# A minibinder against an Ogataea putative gamma-glutamylcyclotransferase

The binder covers a surface formed by two helical stretches and nearby loops of the target, a putative gamma-glutamylcyclotransferase from Ogataea. Aromatic and aliphatic side chains lie there among several acidic ones, and the 83-residue minibinder meets them mainly with four strands.

Target sequence: MDGLSLFCYGPTVSPDVVFEVLDTDPDSSNLHIYKARLPDHKQVAVRNASYSAVIPHQGDYVDGLLVDGLSDQDLRHMDYFEGYEFASVPVKVQLLDPIDIRHGDHDGRTEINNTTFKAGLCYIWNDSYDRLEL

Starting binder: MSENAPYMVVVPLEELPDEPGVYEYRIFIFLPDGSFKKHEGTGSLEEIEEEVEELIEEYFSEEEAERVDVEVKGQRERLRLRR

Backbone model:
């Protein structure tokens, strides 16, 4: 069964943070991580908080990482970290570079249409918009 | 302005099956220089609150400690932090 993909932004744009949130030893991990862009969304500040949130917004985009190969347990760790204010929802992301920043592209496949969108999940704001600085 | 504000993410996890009111937990601390720290353990909600206060004293100056954003995930209304 193929693993799940997650678009990461905010503090999880650091792979080290990702691995600590997943409670996974990076040296034994088979996760693949790519630089990626989530179109038609924007990142906004959360009022009275030090973190930001992503919401749908036509014409904007968010740069971050696509982490591929996540297990159901990995997603449970992410759920605990993200909390109730966020919900994971299906999204399509654009890889900015087809090369896995951890392992390189072992398949050697490079297609002209590497900008094809890849399906994944993203934690989107799931609480009142009154809490956001729009 | 350009530096990240310091904050902490407190993550109470599963309650231990043989110890009611005791949780596995993780605490992530995001420092202004862009680095972070992870602490984990088990404890009651009160023990987690004490650990959070100890970590604030360990990682933040007195001025920063008054401003640190402590985000509790999943158990927010059950923790009472002394801020």
């Amino acid at each position: 069964m193929d693993g799940l993909s997650l678009f990461c932004y905010g503090p999880t744009v650091s792979p080290d943070v990702v691995f600590e949130v997943l409670d996974t030893d990076p040296d034994s991990s088979n996760l693949h991580i790519y630089k990626a862009r989530l179109p038609d969304h924007k990142q906004v500040a959360v009022r009275n908080a030090s973190y930001s949130a992503v919401i749908p917004h036509q014409g904007d985009y968010v740069d971050g990482l696509l982490v591929d190969g996540l297990s159901d347990q990995d997603l449970r760790h992410m759920d605990y970290f993200e909390g109730y204010e966020f919900a994971s929802v299906p999204v399509k992301v654009q890889l900015l570079d087809p090369i896995d920043i951890r392992h390189g592209d072992h398949d050697g496949r490079t297609e002209i249409n590497n900008t094809t969108f890849k399906a994944g999940l993203c934690y989107i704001w799931n609480d009142s918009y009154d809490r956001l600085e729009l | 302005m350009s530096e990240n504000a310091p904050y902490m993410v407190v993550v109470p996890l599963e309650e231990l099956p043989d110890e009611p009111g005791v949780y596995e937990y993780r605490i992530f601390i995001f420092l202004p220089d862009g680095s972070f720290k992870k602490h984990e353990g088990t404890g009651s909600l009160e023990e987690i609150e004490e650990e959070v206060e100890e970590l604030i004293e360990e990682y933040f100056s007195e001025e920063e400690a008054e401003r640190v954003d402590v985000e509790v995930k999943g158990q927010r209304e059950r923790l009472r932090l002394r801020r």

All structures and changes in binding here are computational predictions, unconfirmed by measurement. Each mutant is made from, and compared with, the reference: the best binder so far, initially the starting design.

## The central strands and their neighbours

What does F28L/D69L/K73V do? Binder Phe28 rests against target Glu20, Val21 and Phe81. Binder Asp69 hydrogen-bonds to the target's Ser50 backbone, while Lys73 bonds to its Glu82 backbone and pairs with its Glu85.

Prediction: The mutant ranks far worse and cannot be placed reliably on the target. Shrinking an aromatic contact while removing two polar anchors probably costs too much, though their shares are unknown.

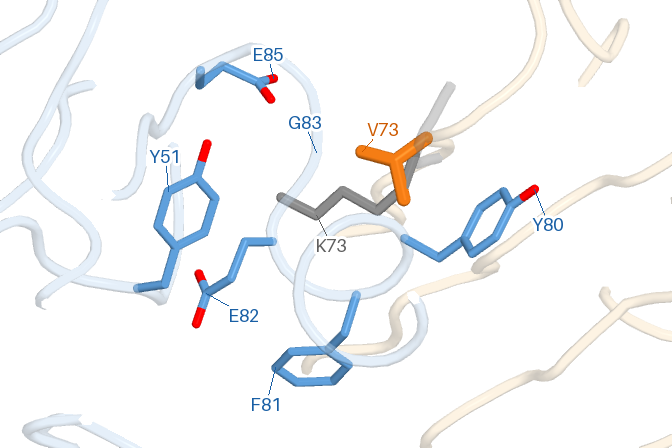
K73V overlaid on the reference pose near target Phe81, Glu82 and Glu85, with the old side chain gray, the new one orange and target residues blue. Only one of the repeated predictions is pictured each time, with dashes for its possible hydrogen bonds; some don't hold up in repeat predictions, and the text doesn't count them.

How does P12L/E14Y fare? In the binder's first strand, Pro12 grazes target Tyr80, and Glu14 lies against that ring and hydrogen-bonds to it.

Prediction: It ranks far worse, with no dependable binding arrangement. Tyrosine may fit poorly where glutamate did, or losing proline may alter the strand's shape.

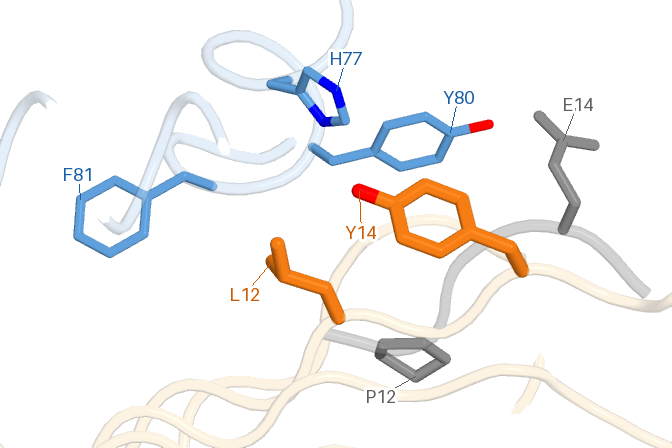
P12L/E14Y overlaid on the reference pose beside target His77, Tyr80 and Phe81.

What follows from E40K/L79H? Binder Glu40, in the third strand, sits near the like charge of target Asp23. Binder Leu79, in the last helix, has no lasting target contact.

Prediction: This mutant ranks better and becomes the reference. Neither new residue holds a steady contact, but binder Val11 gains target Phe81, while binder Arg26 loses its hydrogen bond to target His77. Relief of charge repulsion is a plausible cause, although L79H may contribute.

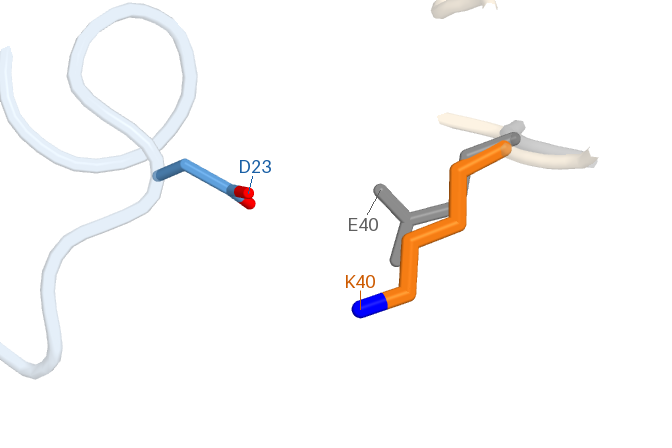
E40K beside target Asp23.

Where does F28S/D69E land? Binder Phe28 covers target Val21 and Phe81, and Asp69, in the fourth strand, bonds to the target's Ser50 backbone.

Prediction: Far worse than the reference, with no trustworthy placement. Serine cannot fill the space of a phenyl ring, and the longer glutamate may overshoot aspartate's bonding position.

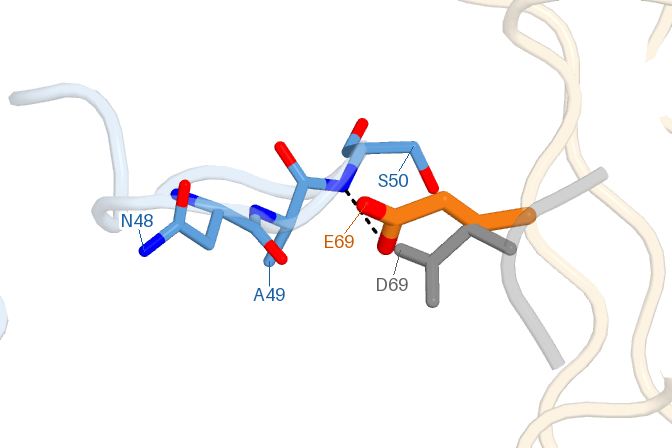
D69E near target Asn48, Ala49 and Ser50.

What comes of L13F/K38L? Binder Leu13 leans on target Tyr80. Binder Lys38 forms salt bridges with target Glu20 and Asp23 and bonds to the Glu20 backbone.

Prediction: The pair ranks far worse. The binder shifts, with Phe13 still on target Tyr80 and Leu38 merely touching target Glu20. Binder Lys40 picks up a salt bridge to Glu20, apparently too little to offset the lost lysine or the added bulk.

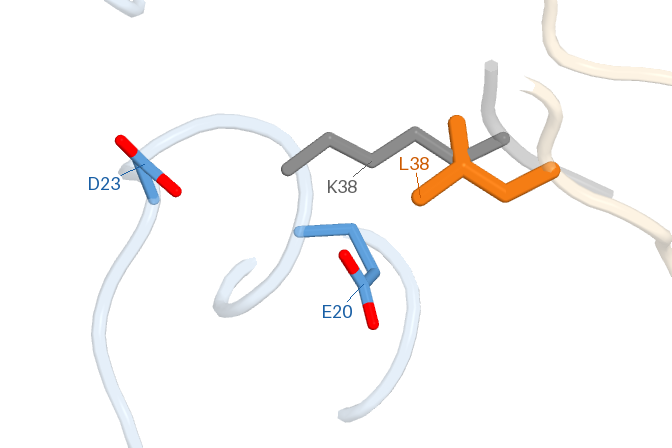
K38L beside target Glu20 and Asp23.

What about V11F/D69L/R80W? Binder Val11 nestles against target Tyr80 and Phe81, Asp69 bonds to the target's Ser50 backbone, and binder Arg80 makes no regular contact.

Prediction: The mutant ranks far worse, and its position on the target is uncertain. Phenylalanine may crowd the target's rings, and leucine cannot supply aspartate's hydrogen bond.

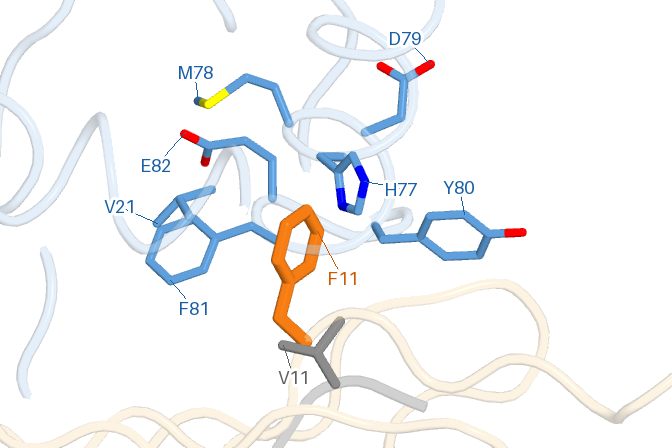
V11F overlaid on the reference pose near target Val21, His77, Tyr80 and Phe81.

## The first strand and the rim

How does V9R/L13M/E71D compare? Binder Val9 touches target Phe81, and Leu13 touches target Tyr80. Binder Glu71 lies against target Tyr51, near the like charge of target Glu85.

Prediction: It ranks better, and all three mutations carry forward. Binder Arg9 still touches target Phe81, adding a hydrogen bond to its backbone and a salt bridge with target Glu82. Met13 and Asp71 keep their predecessors' contacts, and binder Tyr7 gains target Tyr51. Arginine's long stem and charged tip offer a likely, though not isolated, explanation.

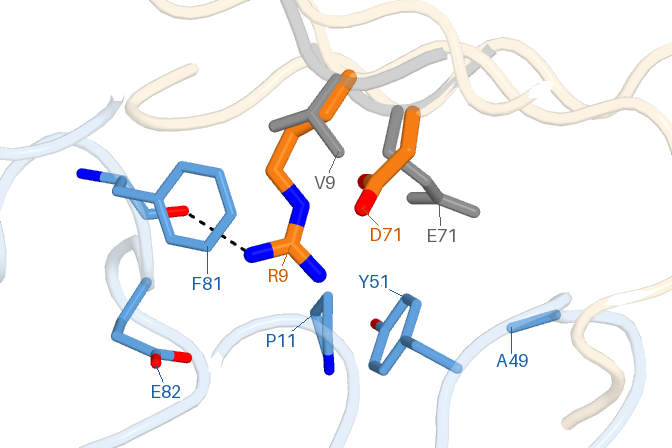
V9R/E71D with target Tyr51, Phe81 and Glu82.

What is the effect of F36V/Q75S? Binder Phe36 spreads across target Asp16, Val17 and Glu20, while Gln75, in a loop, brushes target Tyr84.

Prediction: The ranking is about the same, so the reference stays. Val36 reaches only target Val17, Ser75 still brushes Tyr84, and binder Phe30 gains target Phe81. The ring's wider coverage seems dispensable.

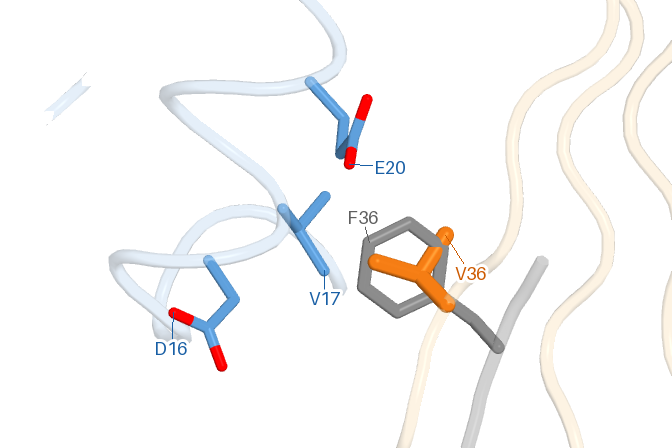
F36V beside target Asp16, Val17 and Glu20.

What happens with A5P/K40T? Binder Ala5 skims target Ser50 from a loop, and Lys40 has no steady partner.

Prediction: This mutant ranks about level and is not kept. Pro5 likewise skims target Ser50, and Thr40 finds no partner. This suggests that avoiding a negative charge at position 40 matters more than supplying a positive one.

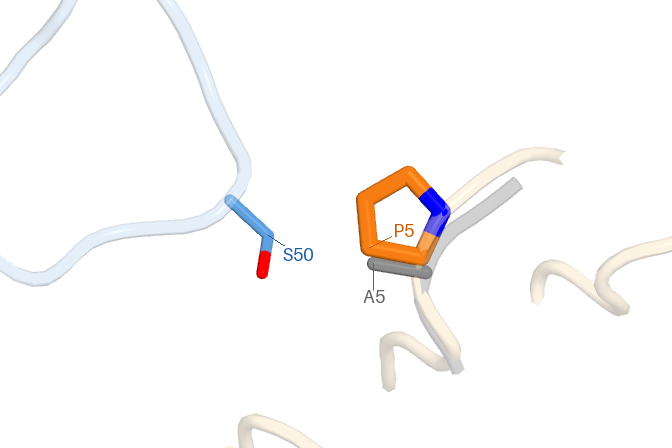
A5P near target Ser50.

How does R9H/M13F/E14M rank? Binder Arg9 engages target Phe81 and Glu82, while Met13 and Glu14 both lie against target Tyr80.

Prediction: It ranks far worse. His9 keeps the backbone bond to target Phe81 but lacks the salt bridge, Phe13 touches target His77 as well as Tyr80, and Met14 loses steady contact. Binder Asp71 also leaves target Tyr51. A disturbed fit around Tyr80 may be responsible, but the mutations cannot be separated.

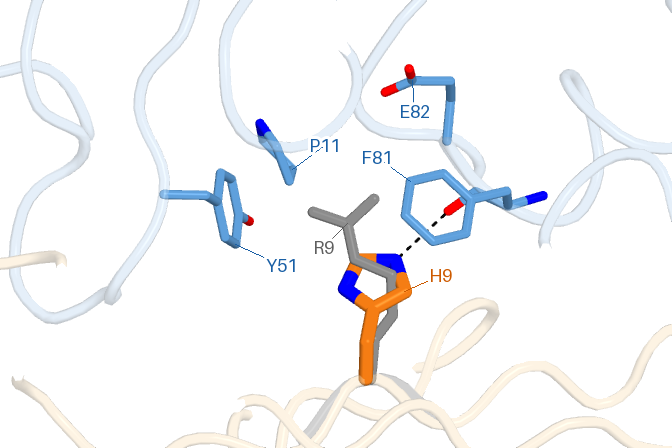
R9H among target Pro11, Tyr51, Phe81 and Glu82.

And P6A/R9K? Binder Pro6 makes glancing contact with target Ser50, and Arg9 bonds to the target's Phe81 backbone and pairs with its Glu82.

Prediction: There is little change in rank, and the reference stands. Lys9 keeps the Phe81 contacts without the salt bridge, which therefore seems optional. Ala6 has no steady contact, but binder Asn4 gains a hydrogen bond to target Ser50, possibly compensating.

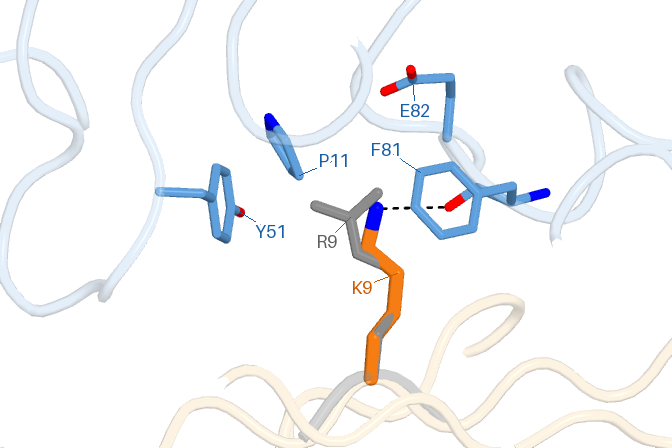
R9K among target Pro11, Tyr51, Phe81 and Glu82.

What does P12S/D71G bring? Binder Pro12 lightly touches target Tyr80, and Asp71 sits against target Tyr51, close to target Glu85.

Prediction: The result ranks far worse. Ser12 keeps the light touch, but Gly71 and binder Tyr7 both lose target Tyr51. Although a like charge is gone, glycine leaves a gap, and both mutations may loosen the binder's strands.

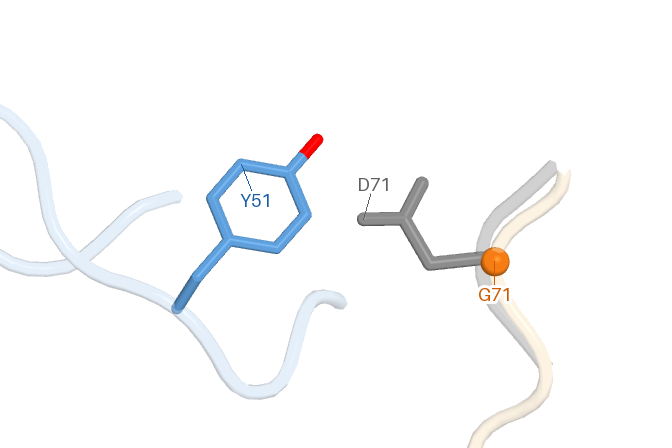
D71G beside target Tyr51.

Where does R9V/K40E stand? It restores two starting residues, replacing binder Arg9, which engages target Phe81 and Glu82, and Lys40, which has no steady contact.

Prediction: It ranks worse. Val9 touches target Phe81 without polar bonds, Glu40 again faces target Asp23, and binder Lys73 loses its salt bridge to target Glu85. Lost bonding and renewed repulsion probably both count.

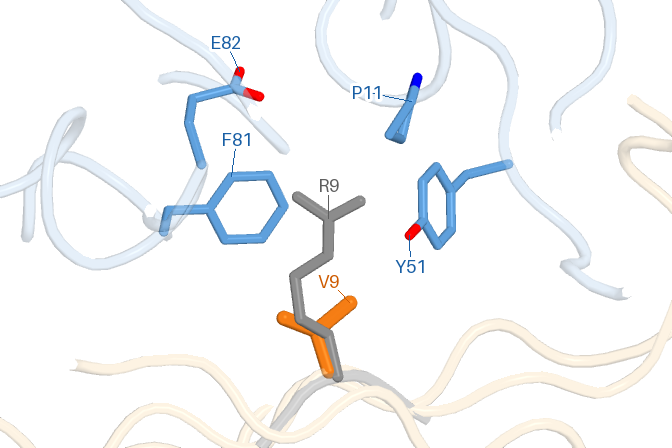
R9V among target Pro11, Tyr51, Phe81 and Glu82.

## The second strand and the flanking contacts

What results from F28K/Q75D? Binder Phe28 contacts target Glu20, Val21 and Phe81, while Gln75 just reaches target Tyr84.

Prediction: The mutant ranks far worse, and no reliable complex emerges. Lysine probably suits the greasy Val21 and Phe81 patch poorly despite nearby Glu20, and Asp75 adds negative charge near an acidic surface.

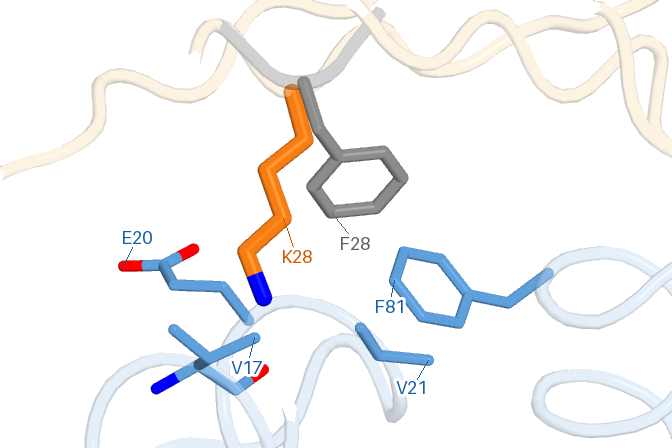
F28K overlaid on the reference pose near target Val17, Glu20, Val21 and Phe81.

How does Y7L/F28V turn out? Binder Tyr7 lies along target Ser50 and Tyr51, and Phe28 sits over target Val21 and Phe81.

Prediction: This one ranks far worse, with its docking left in doubt. Both replacements are hydrophobic, so the size and flat shape of one or both rings appear to matter.

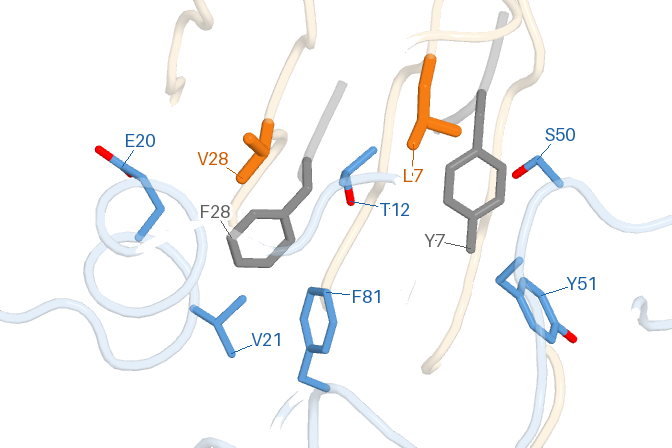
Y7L/F28V with target Glu20, Val21, Ser50, Tyr51 and Phe81.

What does R26Q/G74L change? Binder Arg26 forms a salt bridge with target Asp23, and Gly74, just past the fourth strand, grazes target Tyr84.

Prediction: The mutant ranks better and takes over as the reference. Gln26 hydrogen-bonds to the backbone of target Glu20 and Val21, and Leu74 bonds backbone to backbone with target Tyr84. Binder Gln75 and Arg76 gain bonds to the backbone of target Asp79 and Asn126, respectively. These seem to outweigh the lost salt bridge and lost contacts with target Tyr51 and Val17. Leucine may help by restraining the loop.

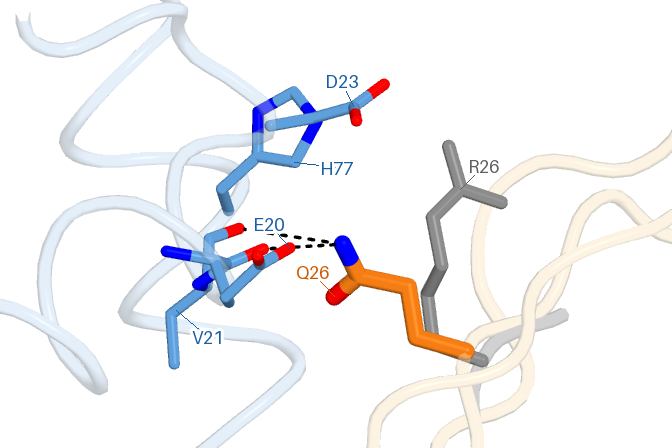
R26Q beside target Glu20, Val21, Asp23 and His77.

How does R9K/E14R/F28W perform? Binder Arg9 bonds to the target's Phe81 backbone, Glu14 touches target Tyr80 and now pairs with target Arg76, and Phe28 contacts target Glu20, Val21 and Phe81.

Prediction: It ranks far worse. Lys9 keeps its bond and Trp28 additionally reaches target Val17, but Arg14 loses the salt bridge and only skims Tyr80. Binder Gln26 loses its bond to target Glu20. Since Lys9 was tolerated earlier, the charge reversal or tryptophan's bulk is the likelier cause.

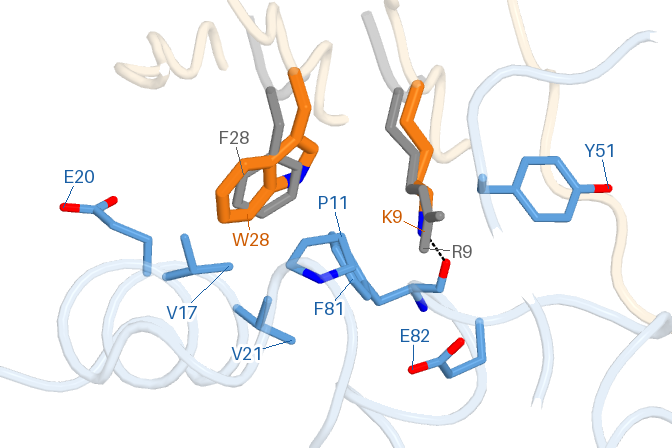
R9K/F28W with target Val17, Glu20, Val21, Phe81 and Glu82.

What about Y7K/R83Q? Binder Tyr7 rests on target Ser50, and the terminal Arg83 has no persistent contact.

Prediction: The pair ranks far worse. Lys7 still touches target Ser50 and even bonds to its backbone, while Gln83 remains unengaged. The contacts do not explain the drop.

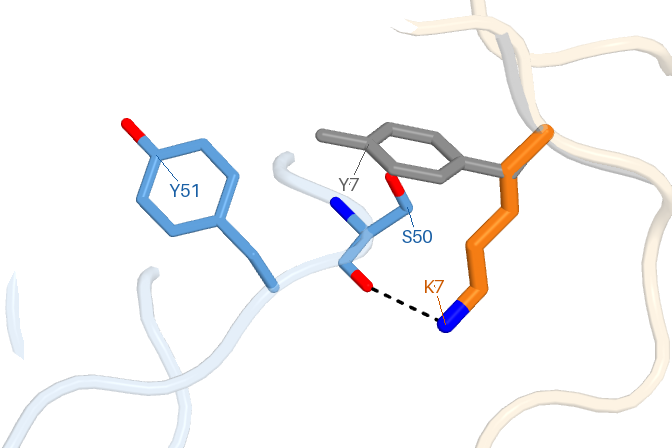
Y7K beside target Ser50 and Tyr51.

What does F36V/E50K yield? Binder Phe36 spans target Asp16, Val17 and Glu20, while binder Glu50, in the first helix, has no regular target contact.

Prediction: It ranks about the same and is not adopted. Val36 touches only target Val17, which binder Phe30 also regains, and Lys50 has no partner. Binder Gln26 loses its bond to target Glu20. Again, a smaller side chain seems sufficient at position 36.

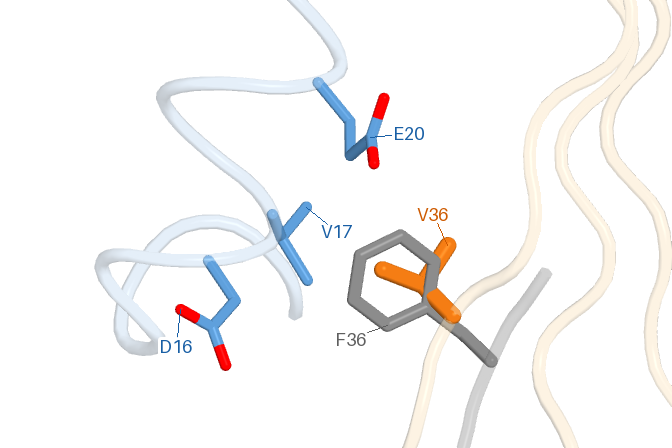
F36V near target Asp16, Val17 and Glu20.

## The whole interface

The best design carries V9R/L13M/R26Q/E40K/E71D/G74L/L79H. It ranks far better than the start, and its interface is predicted with confidence.

Final binder: MSENAPYMRVVPMEELPDEPGVYEYQIFIFLPDGSFKKHKGTGSLEEIEEEVEELIEEYFSEEEAERVDVDVKLQRERHRLRR

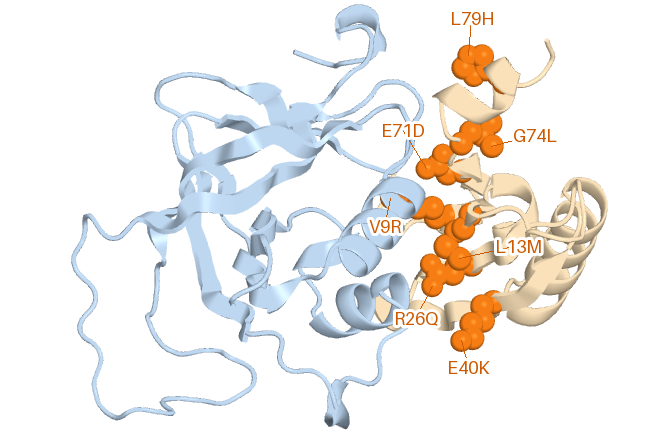
The final complex, with the target pale blue, the binder pale orange and side chains that differ from the start as orange spheres.

What does this target want? The predictions favor a closely fitted hydrophobic centre: binder Phe28 against target Val21 and Phe81, compact Val11 against Tyr80 and Phe81, and flexible Met13 against Tyr80. Every mutant replacing Phe28 ranks far worse, though each has other mutations too. Binder position 36 accepts phenylalanine or valine.

Around that centre, they favor charges that complement the target. Binder Lys38 and Lys40 end up paired with target Asp23, Lys38 also with Glu20, Lys73 with Glu85, and Glu14 with target Arg76. Hydrogen bonds to the target's backbone matter too, apparently: from arginine or lysine at binder position 9 to Phe81, from Gln26 to Glu20 and Val21, from Asp69 to Ser50, and from the Leu74 backbone to Tyr84.

With the caution that mutations always came in groups, the predictions favor keeping binder Tyr7 and Pro12, and avoiding phenylalanine at 11 or 13, an acid at 40, glycine at 71, and loss of the charges at 14, 38, 69 and 73.